A nanobody against a bacterial AMMECR1 domain

A phenylalanine in a loop of the target, an AMMECR1 domain-containing protein from bacteria, offers its ring to two of the nanobody's binding loops. Nearby strands and helices complete the site. The structures are models, and every effect on binding described here comes from a computed score for the interface, with no experiment behind it.

Target: MLNQEEQQKLLNICKQTVEEYIKNNNILDWQIDDQNLNAHMGAFVSIYNKKELRGCVGMIKPQKPLWQTICDIAIAAATEDNRFISIQKDELIDLTYEINVLSVPKKINNWQDIILGIHGVIIKKGFRSGVFLPGVAADTGWGLEEFLSQLCYQKADLPPDAYKNDPEVEISIFTTQIIK

Starting nanobody: DVQLVESGGGLVNPGGSLRLSCAASGRSISDYTNGWFRQAPGKEREFVVAINQNGRTVDAVSLEGRFTISRDNAKNTVYLQINSLRPEDTAVYYCASQDPDYYFIGRHPRFYDYWGQGTLVTVSS

In silico complex, binder last:
């Protein structure tokens, strides 16, 4: 768990990285000695313009320290989410950022052990995979079975019932610390 | 480590078609997002098309759908089909692989971890 100073530092890194990249096509370099910000934790960055989503991307199993992962995925959220055009310079003043720092995913044997609103969920079968963050259930109003059906169908390109009917499906859970 | 080797480049006439291959070794291509980039003389390396592990594709809109990515997992090979070739398609073509744990399909070279050495395609004028 990151303390408040670590959370604010990570959010500042995210914001300044996006602003510098969009304004100047430049990637800031940081000197980070903090042990938790150098840990290899997964994360997602979400960028909003006046409450409208402008990008959301992440890395679940990073090969880099958390602060470096945030730099990479902050730029990607601003420019590489193919649902949206890249963030423009004139939007910068209106942006807000949300960071979800992930626990190490844990494989589970029973999908009924998933707690909506607490657990993020990863579904995998072979090379197909999908992920939902914990907040998706609240945003959609789905119950557990609809949540998992949508994860299979929309995110992993699997049958909607694969989470309960396919013995080759792997299910993993994680929790998040939300920073905003 | 993943090693990527492109082949199939050469000289082609305008309006023709060409299929490039990218043979991978070290790990399965099905574990990665695989992409094609190109670099014309005096220009920066630019995105062409990519396919993620789920089979979702993203292509450069400016290329008007003339470039199609596919893969053959049994041969551990990624393909680029180029149709309706134009002289401006003359470039060195690179295949690249992006870490599958990134939850986006990268369109900039900075998001790709492994690269081939490239294969030259020349379209006669």
């Amino acid at each position: 768990m990151l303390n408040q100073e670590e959370q604010q530092k990570l959010l500042n890194i995210c914001k300044q990285t996006v602003e510098e990249y969009i304004k100047n096509n430049n990637i800031l370099d940081w000197q980070i000695d903090d042990q938790n910000l150098n840990a290899h934790m997964g994360a997602f960055v979400s960028i909003y313009n006046k409450k409208e989503l402008r990008g959301c991307v992440g890395m679940i199993k990073p090969q880099k320290p958390l602060w470096q992962t945030i730099c990479d995925i902050a730029i990607a959220a601003a420019t590489e989410d193919n649902r949206f055009i890249s963030i423009q310079k004139d939007e910068l003043i209106d942006l807000t950022y949300e960071i979800n720092v992930l626990s190490v995913p844990k494989k589970i044997n029973n999908w009924q052990d998933i707690i909506l609103g607490i657990h993020g969920v990863i579904i995998k079968k072979g090379f197909r995979s999908g992920v939902f963050l914990p907040g998706v259930a609240a945003d959609t109003g789905w119950g557990l079975e609809e949540f998992l059906s949508q994860l299979c169908y929309q995110k992993a390109d699997l049958p909607p019932d694969a989470y309960k009917n396919d013995p080759e499906v792997e299910i993993s859970i994680f929790t998040t610390q939300i920073i905003k | 480590d993943v090693q990527l080797v492109e082949s199939g480049g050469g000289l082609v006439n305008p309006g023709g078609s060409l299929r490039l291959s990218c043979a991978a070794s070290g790990r399965s291509i099905s574990d990665y997002t695989n992409g094609w980039f190109r670099q014309a003389p005096g220009k920066e390396r630019e995105f062409v098309v990519a396919i993620n592990q789920n089979g979702r594709t993203v292509d450069a809109v400016s290329l008007e759908g003339r470039f199609t990515i596919s893969r053959d997992n049994a041969k551990n090979t990624v393909y680029l089909q180029i149709n309706s070739l134009r002289p401006e398609d003359t470039a060195v073509y690179y295949c690249a692989s992006q870490d599958p744990d990134y939850y986006f399909i990268g369109r900039h070279p900075r998001f790709y971890d492994y690269w081939g050495q490239g294969t030259l395609v020349t379209v006669s004028s």

Numbering runs sequentially along each chain, without an antibody scheme. The nanobody's CDR1 and CDR2 meet that ring, target F127, and CDR2 also reaches target Q154, K155 and D157. CDR3 lies across target V57 to K61 and the helix bearing D72 to E80. Each mutant is compared with the baseline, the best design so far. Mutated positions always belong to the nanobody.

We begin with F to N at position 111 in CDR3, where the ring rests on target A76 and E80. The mutant is inferior by the score. Asparagine only grazes E80, and although nanobody R110 gains a salt bridge there, nanobody Y102 loses target D72 and I73. A small polar group probably covers this helix poorly.

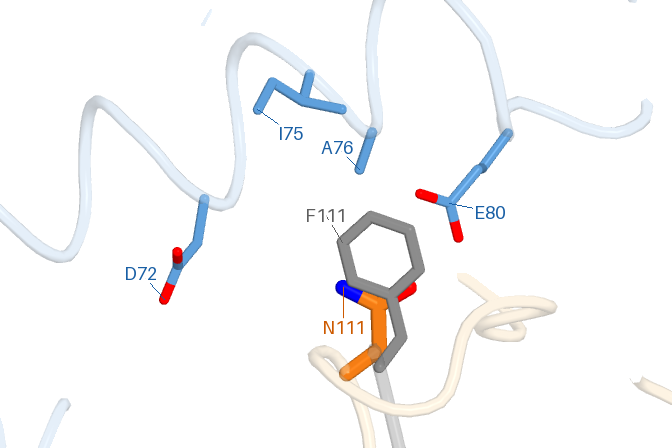
F to N at position 111 near target D72, I75, A76 and E80, with the old side chain gray, the new one orange and target residues blue. These views use one predicted model apiece and draw its polar contacts as dashes; the text goes by what most predictions agree on, which may be fewer bonds.

Next is D to Q at position 101, a CDR3 residue that packs against target M59 and K61 and hydrogen bonds to I60, backbone to backbone. The score is essentially unchanged, and aspartate stays. Glutamine makes the same contacts, suggesting that the main chain matters more here than the charge.

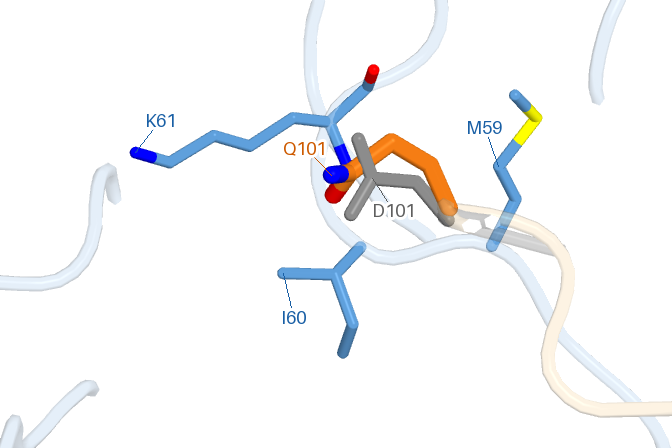
D to Q at position 101, beside target M59, I60 and K61.

One mutant combines R to L at position 56 with F to Y at position 104. The CDR2 arginine bonds to the backbone of target Q154 and pairs with D157, while the CDR3 phenylalanine sits against target V57, A76 and E80. Together the mutations are predicted to destabilize the complex severely. No reliable binding mode emerges, so either the lost charge or the added hydroxyl could be responsible.

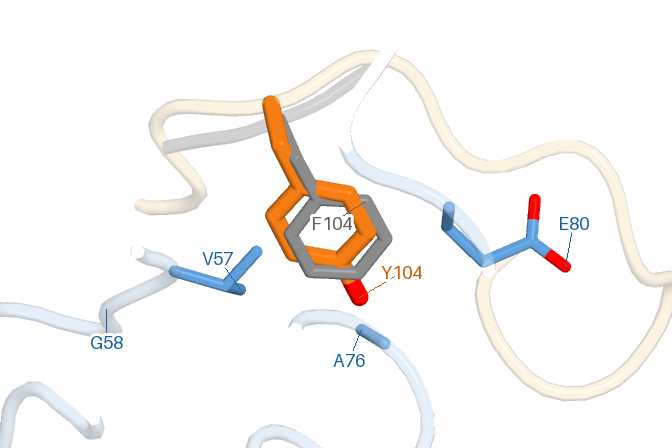
F to Y at position 104, with target V57, G58, A76 and E80.

Another pairs D to G at position 99, where CDR3 touches target M59, with F to H at position 104, the ring against V57 and A76. This is computed to be highly unfavorable, and the model cannot place the nanobody with confidence. Histidine is more polar and glycine may loosen the loop, but their effects cannot be separated.

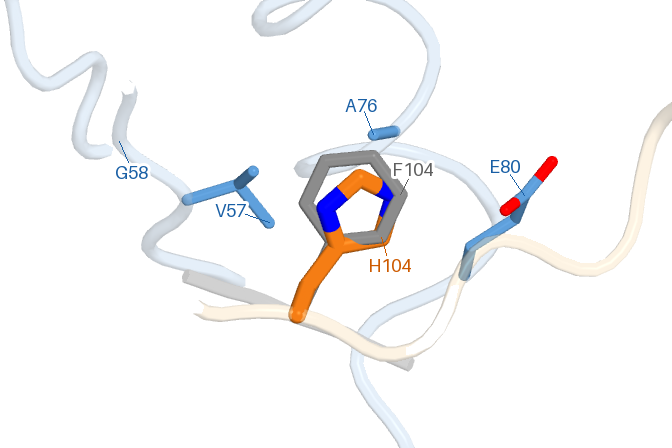
F to H at position 104, with target V57, G58, A76 and E80.

F to N at position 104 changes that same ring on its own. The mutant is far inferior by the score, again without a trustworthy placement. One mutation here is therefore enough, probably because the nonpolar surface of target V57 and A76 needs a hydrophobic partner.

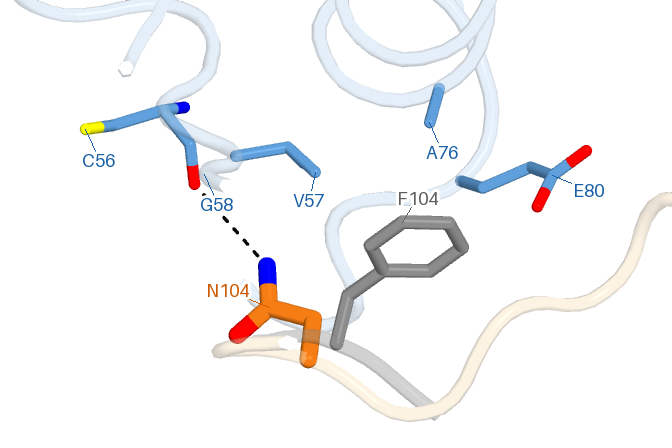
F to N at position 104, among target C56, V57, G58, A76 and E80.

In CDR1 we have S to G at position 30 and D to Y at position 31. The serine touches target F127, and the aspartate has no consistent partner. The pair is predicted to stabilize the complex and becomes the baseline. Glycine hardly reaches F127, but the tyrosine packs against it, as do nanobody S28 and framework N73. Enclosing the target's ring plausibly helps, though neither mutation is tested alone.

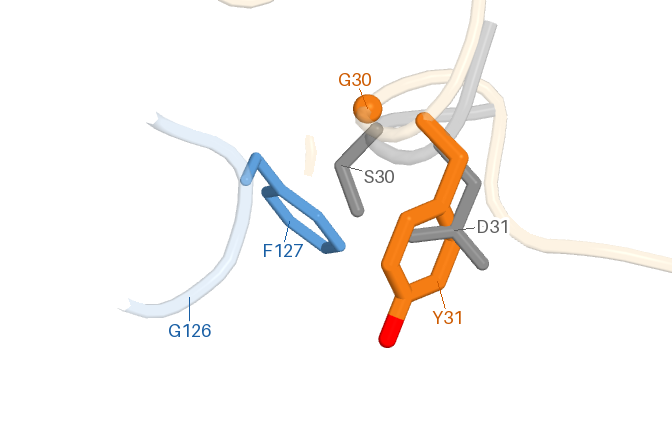
S to G at position 30 and D to Y at position 31, near target G126 and F127.

R to S at position 110 replaces a CDR3 arginine that initially lay against target Y21 and in this baseline forms a salt bridge with target D72. The change is computed to be strongly unfavorable. With no dependable model of the complex, I can only suggest that serine lacks the reach or charge to engage this surface.

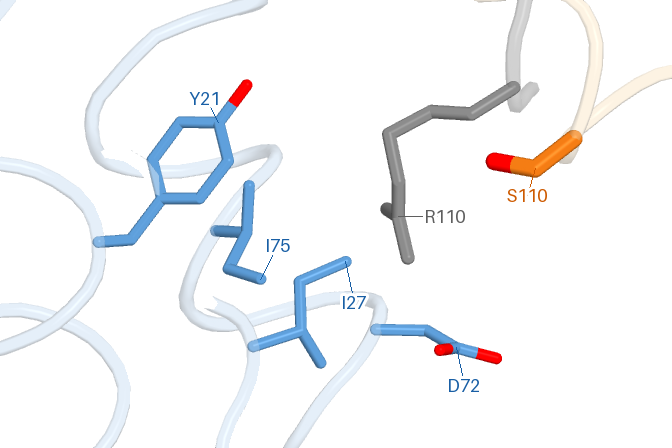
R to S at position 110, with target Y21, I27, D72 and I75.

Now take Q to N at position 53 with H to N at position 108. The CDR2 glutamine packs on target F127 and hydrogen bonds to S129, while the CDR3 histidine skims target Y21 and E80. This mutant is superior by the score, and both mutations carry forward. N53 keeps the S129 bond and adds one to the F127 backbone, the N108 backbone bonds to E80, and nanobody R56 regains its salt bridge with D157. The shorter amide at 53 may fit the target loop more closely.

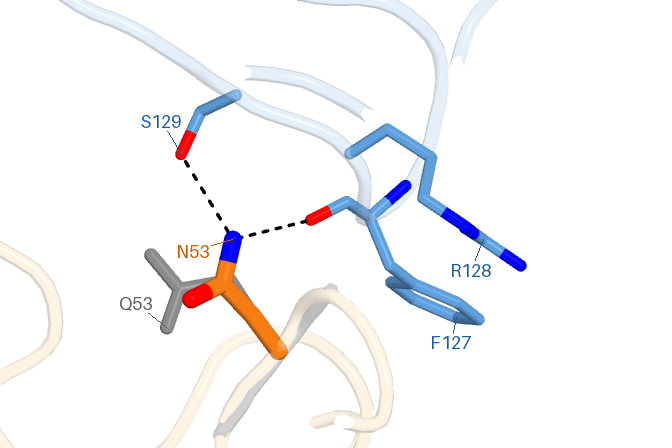
Q to N at position 53, beside target F127, R128 and S129.

Y to D at position 103 alters a CDR3 residue that packs against target F44, I60 and V131 and makes a main-chain hydrogen bond with G58. The mutation is computed to be favorable and joins the baseline. Aspartate keeps that bond and the F44 contact and packs on G58, but gives up I60 and V131. These contacts do not explain the gain, although nearby target lysines such as K124 might welcome a negative charge.

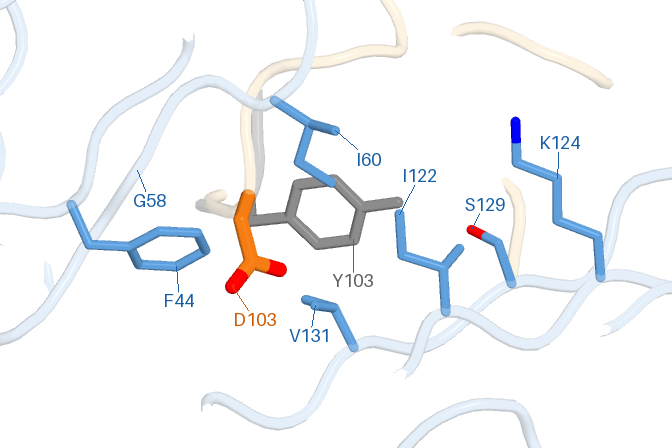
Y to D at position 103, with target F44, G58, I60, I122, K124, S129 and V131.

N to L at position 34 concerns a CDR1 residue with no lasting target contact. The mutation is computed to be about neutral and is not kept. Leucine finds no partner either, which probably explains the indifference.

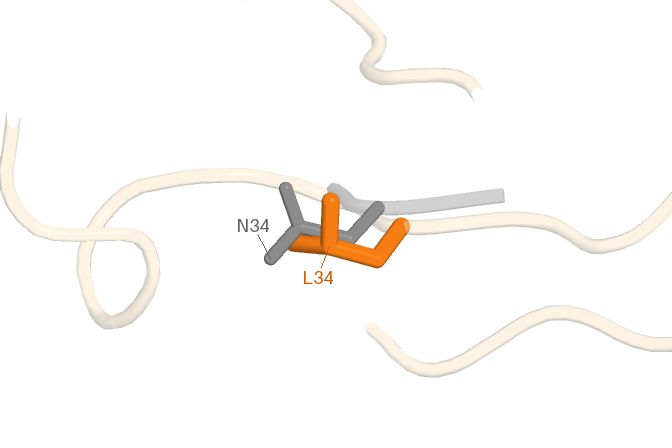
N to L at position 34, with no target residue close enough to draw.

Back in CDR3, D to F at position 99 comes with F to L at position 111. The aspartate touches target M59, and the ring now covers target D72, A76 and E80. The combination is predicted to destabilize the complex greatly. F99 lies against target Q63 instead, L111 trades E80 for M59, and nanobody D101 loses its backbone bond to I60. The loop seems to sit less well, despite a new salt bridge from nanobody D103 to target K155.

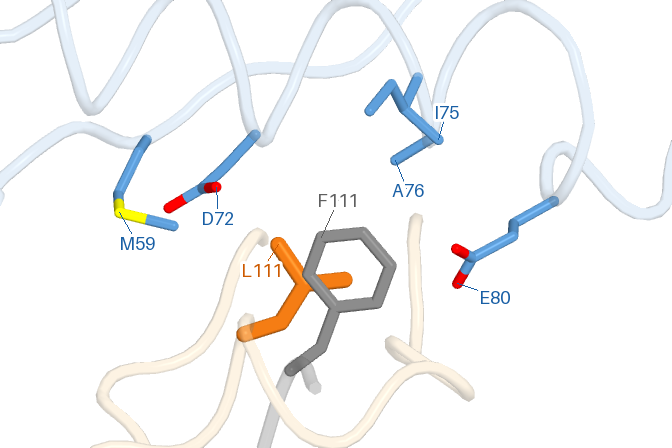
F to L at position 111, with target M59, D72, I75, A76 and E80.

D to G at position 99 returns, this time with F to V at position 104, changing the residues that meet target M59 and the V57, A76 and E80 patch. The result is far inferior by the score. Glycine makes no steady contact, valine reaches only V57, and nanobody D101 again loses its backbone bond to I60. Hydrophobicity without size may be insufficient at 104, though the glycine could share the blame.

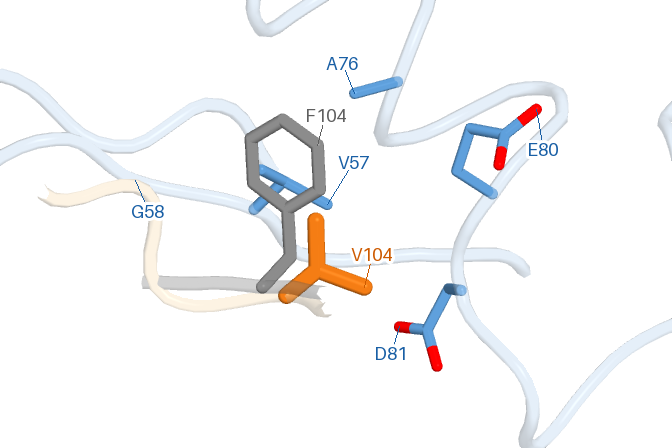
F to V at position 104, with target V57, G58, A76, E80 and D81.

R to V at position 110 revisits the arginine, which by now leans on target I27. The mutant is inferior by the score, though less drastically than the serine mutant was against its baseline. Valine scarcely reaches I27, and a new hydrogen bond from nanobody N108 to target Y21 does not compensate. Both replacements suggest that length is useful here.

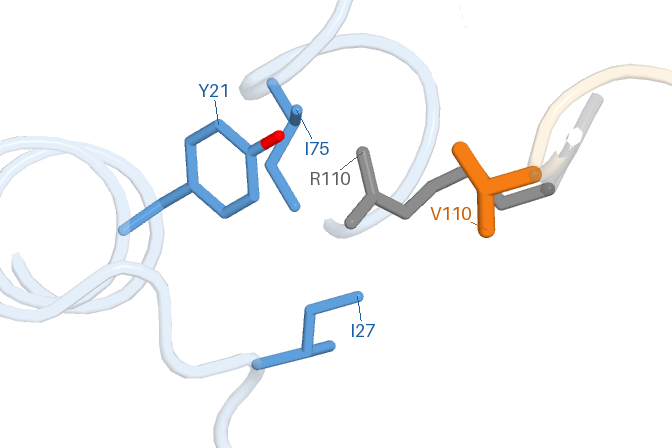
R to V at position 110, near target Y21, I27 and I75.

F to S at position 104 is a single mutation of the ring spanning target V57, A76 and E80. It is computed to be very unfavorable. Serine holds no steady contact and the nanobody shifts: its D101 makes new bonds to the backbone of target I60 and K61, while its V58, N73 and D99 leave target N82, F127 and M59, respectively. The phenylalanine appears to set the position of the whole binder.

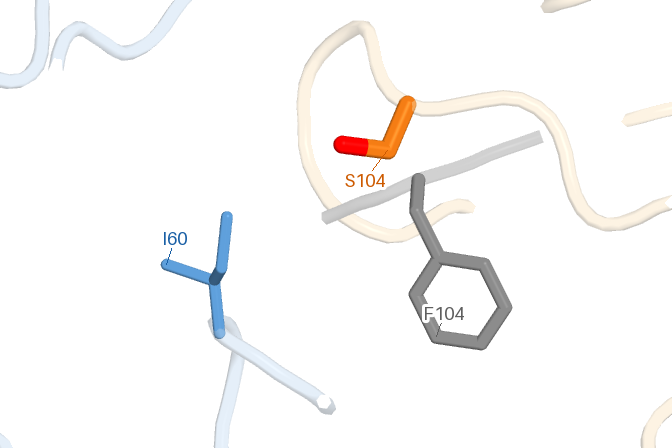
F to S at position 104 near target I60, with the old binder laid onto the new pose.

Y to F at position 31 is paired with N to H at position 108. The tyrosine packs on target F127, and the asparagine now only brushes target Y21 and E80. The score barely moves, so the baseline stands. F31 still packs on F127 and H108 is just as peripheral. The hydroxyl looks dispensable, and the harmless return to histidine hints that N53 drove the earlier gain.

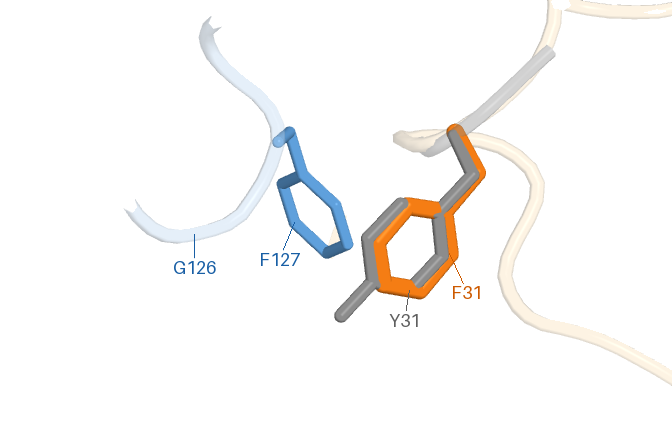
Y to F at position 31, beside target G126 and F127.

Y to I at position 31 changes that partner of F127 again, alongside R to Y at position 107. This CDR3 arginine forms a salt bridge with target E80, bonds to it through its own backbone, and hydrogen bonds to target N82 and the T79 backbone. The mutant is predicted to destabilize the complex. Isoleucine still touches F127, while Y107 retains the backbone bond and merely packs on N82. The lost polar network is the likelier cause, although neither mutation is isolated.

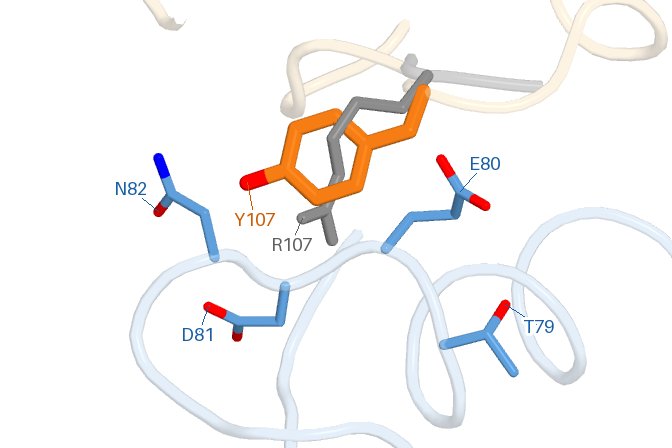
R to Y at position 107, with target T79, E80, D81 and N82.

N to D at position 54 is combined with R to P at position 107. The CDR2 asparagine packs against target R128 and A156 and hydrogen bonds to R128 and the backbones of S129 and K155, while the arginine engages T79, E80 and N82. This is far inferior by the score and yields no credible complex. Either mutation could be responsible, since aspartate's side chain cannot donate hydrogen bonds and proline lacks both the charge and a backbone NH.

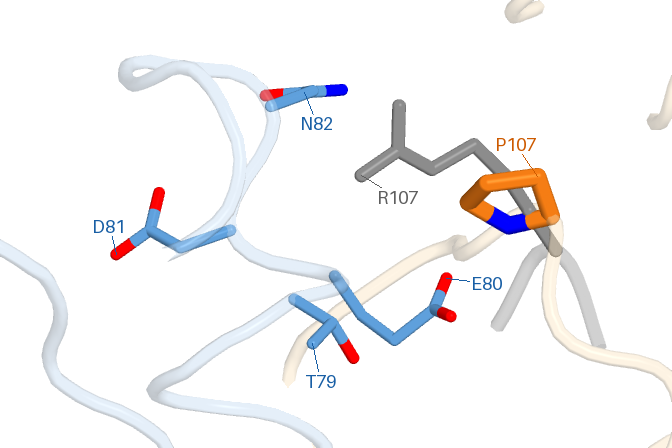
R to P at position 107, with target T79, E80, D81 and N82.

The best design overall carries G30, Y31, N53, D103 and N108. It is far superior to the start by the score, and its interface is predicted with confidence.

Final nanobody: DVQLVESGGGLVNPGGSLRLSCAASGRSIGYYTNGWFRQAPGKEREFVVAINNNGRTVDAVSLEGRFTISRDNAKNTVYLQINSLRPEDTAVYYCASQDPDYDFIGRNPRFYDYWGQGTLVTVSS

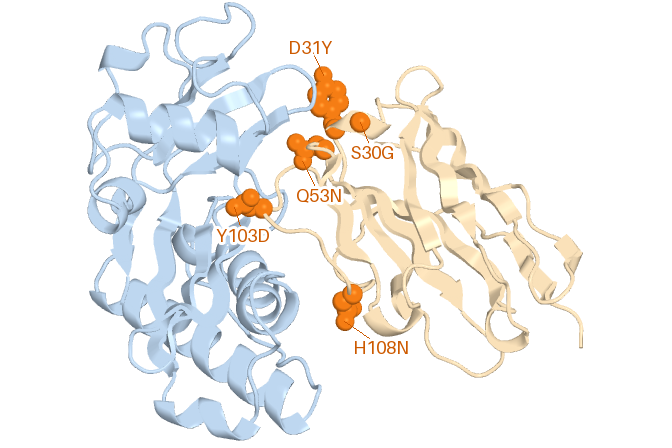
The final complex, with the target pale blue, the nanobody pale orange and side chains that differ from the start as orange spheres.

For this target, the predictions favor a CDR3 with phenylalanine at 104 against target V57, A76 and E80, and another at 111 on the helix. They favor arginine at 107 for target T79, E80 and N82, and a long side chain at 110, where arginine does best. Nanobody positions 101 and 103 supply backbone bonds to target I60 and G58; aspartate or glutamine serves at 101, and aspartate is preferred to tyrosine at 103.

Around target F127, the predictions favor an aromatic residue at nanobody position 31, accompanied by G30, and asparagine at 53. Nanobody N54, R56 and D99 are worth keeping, though each is changed only together with another position, while 34 and 108 seem tolerant. Above all, the predictions argue against small or polar residues at 104 and 111 and against shortening the arginine at 110.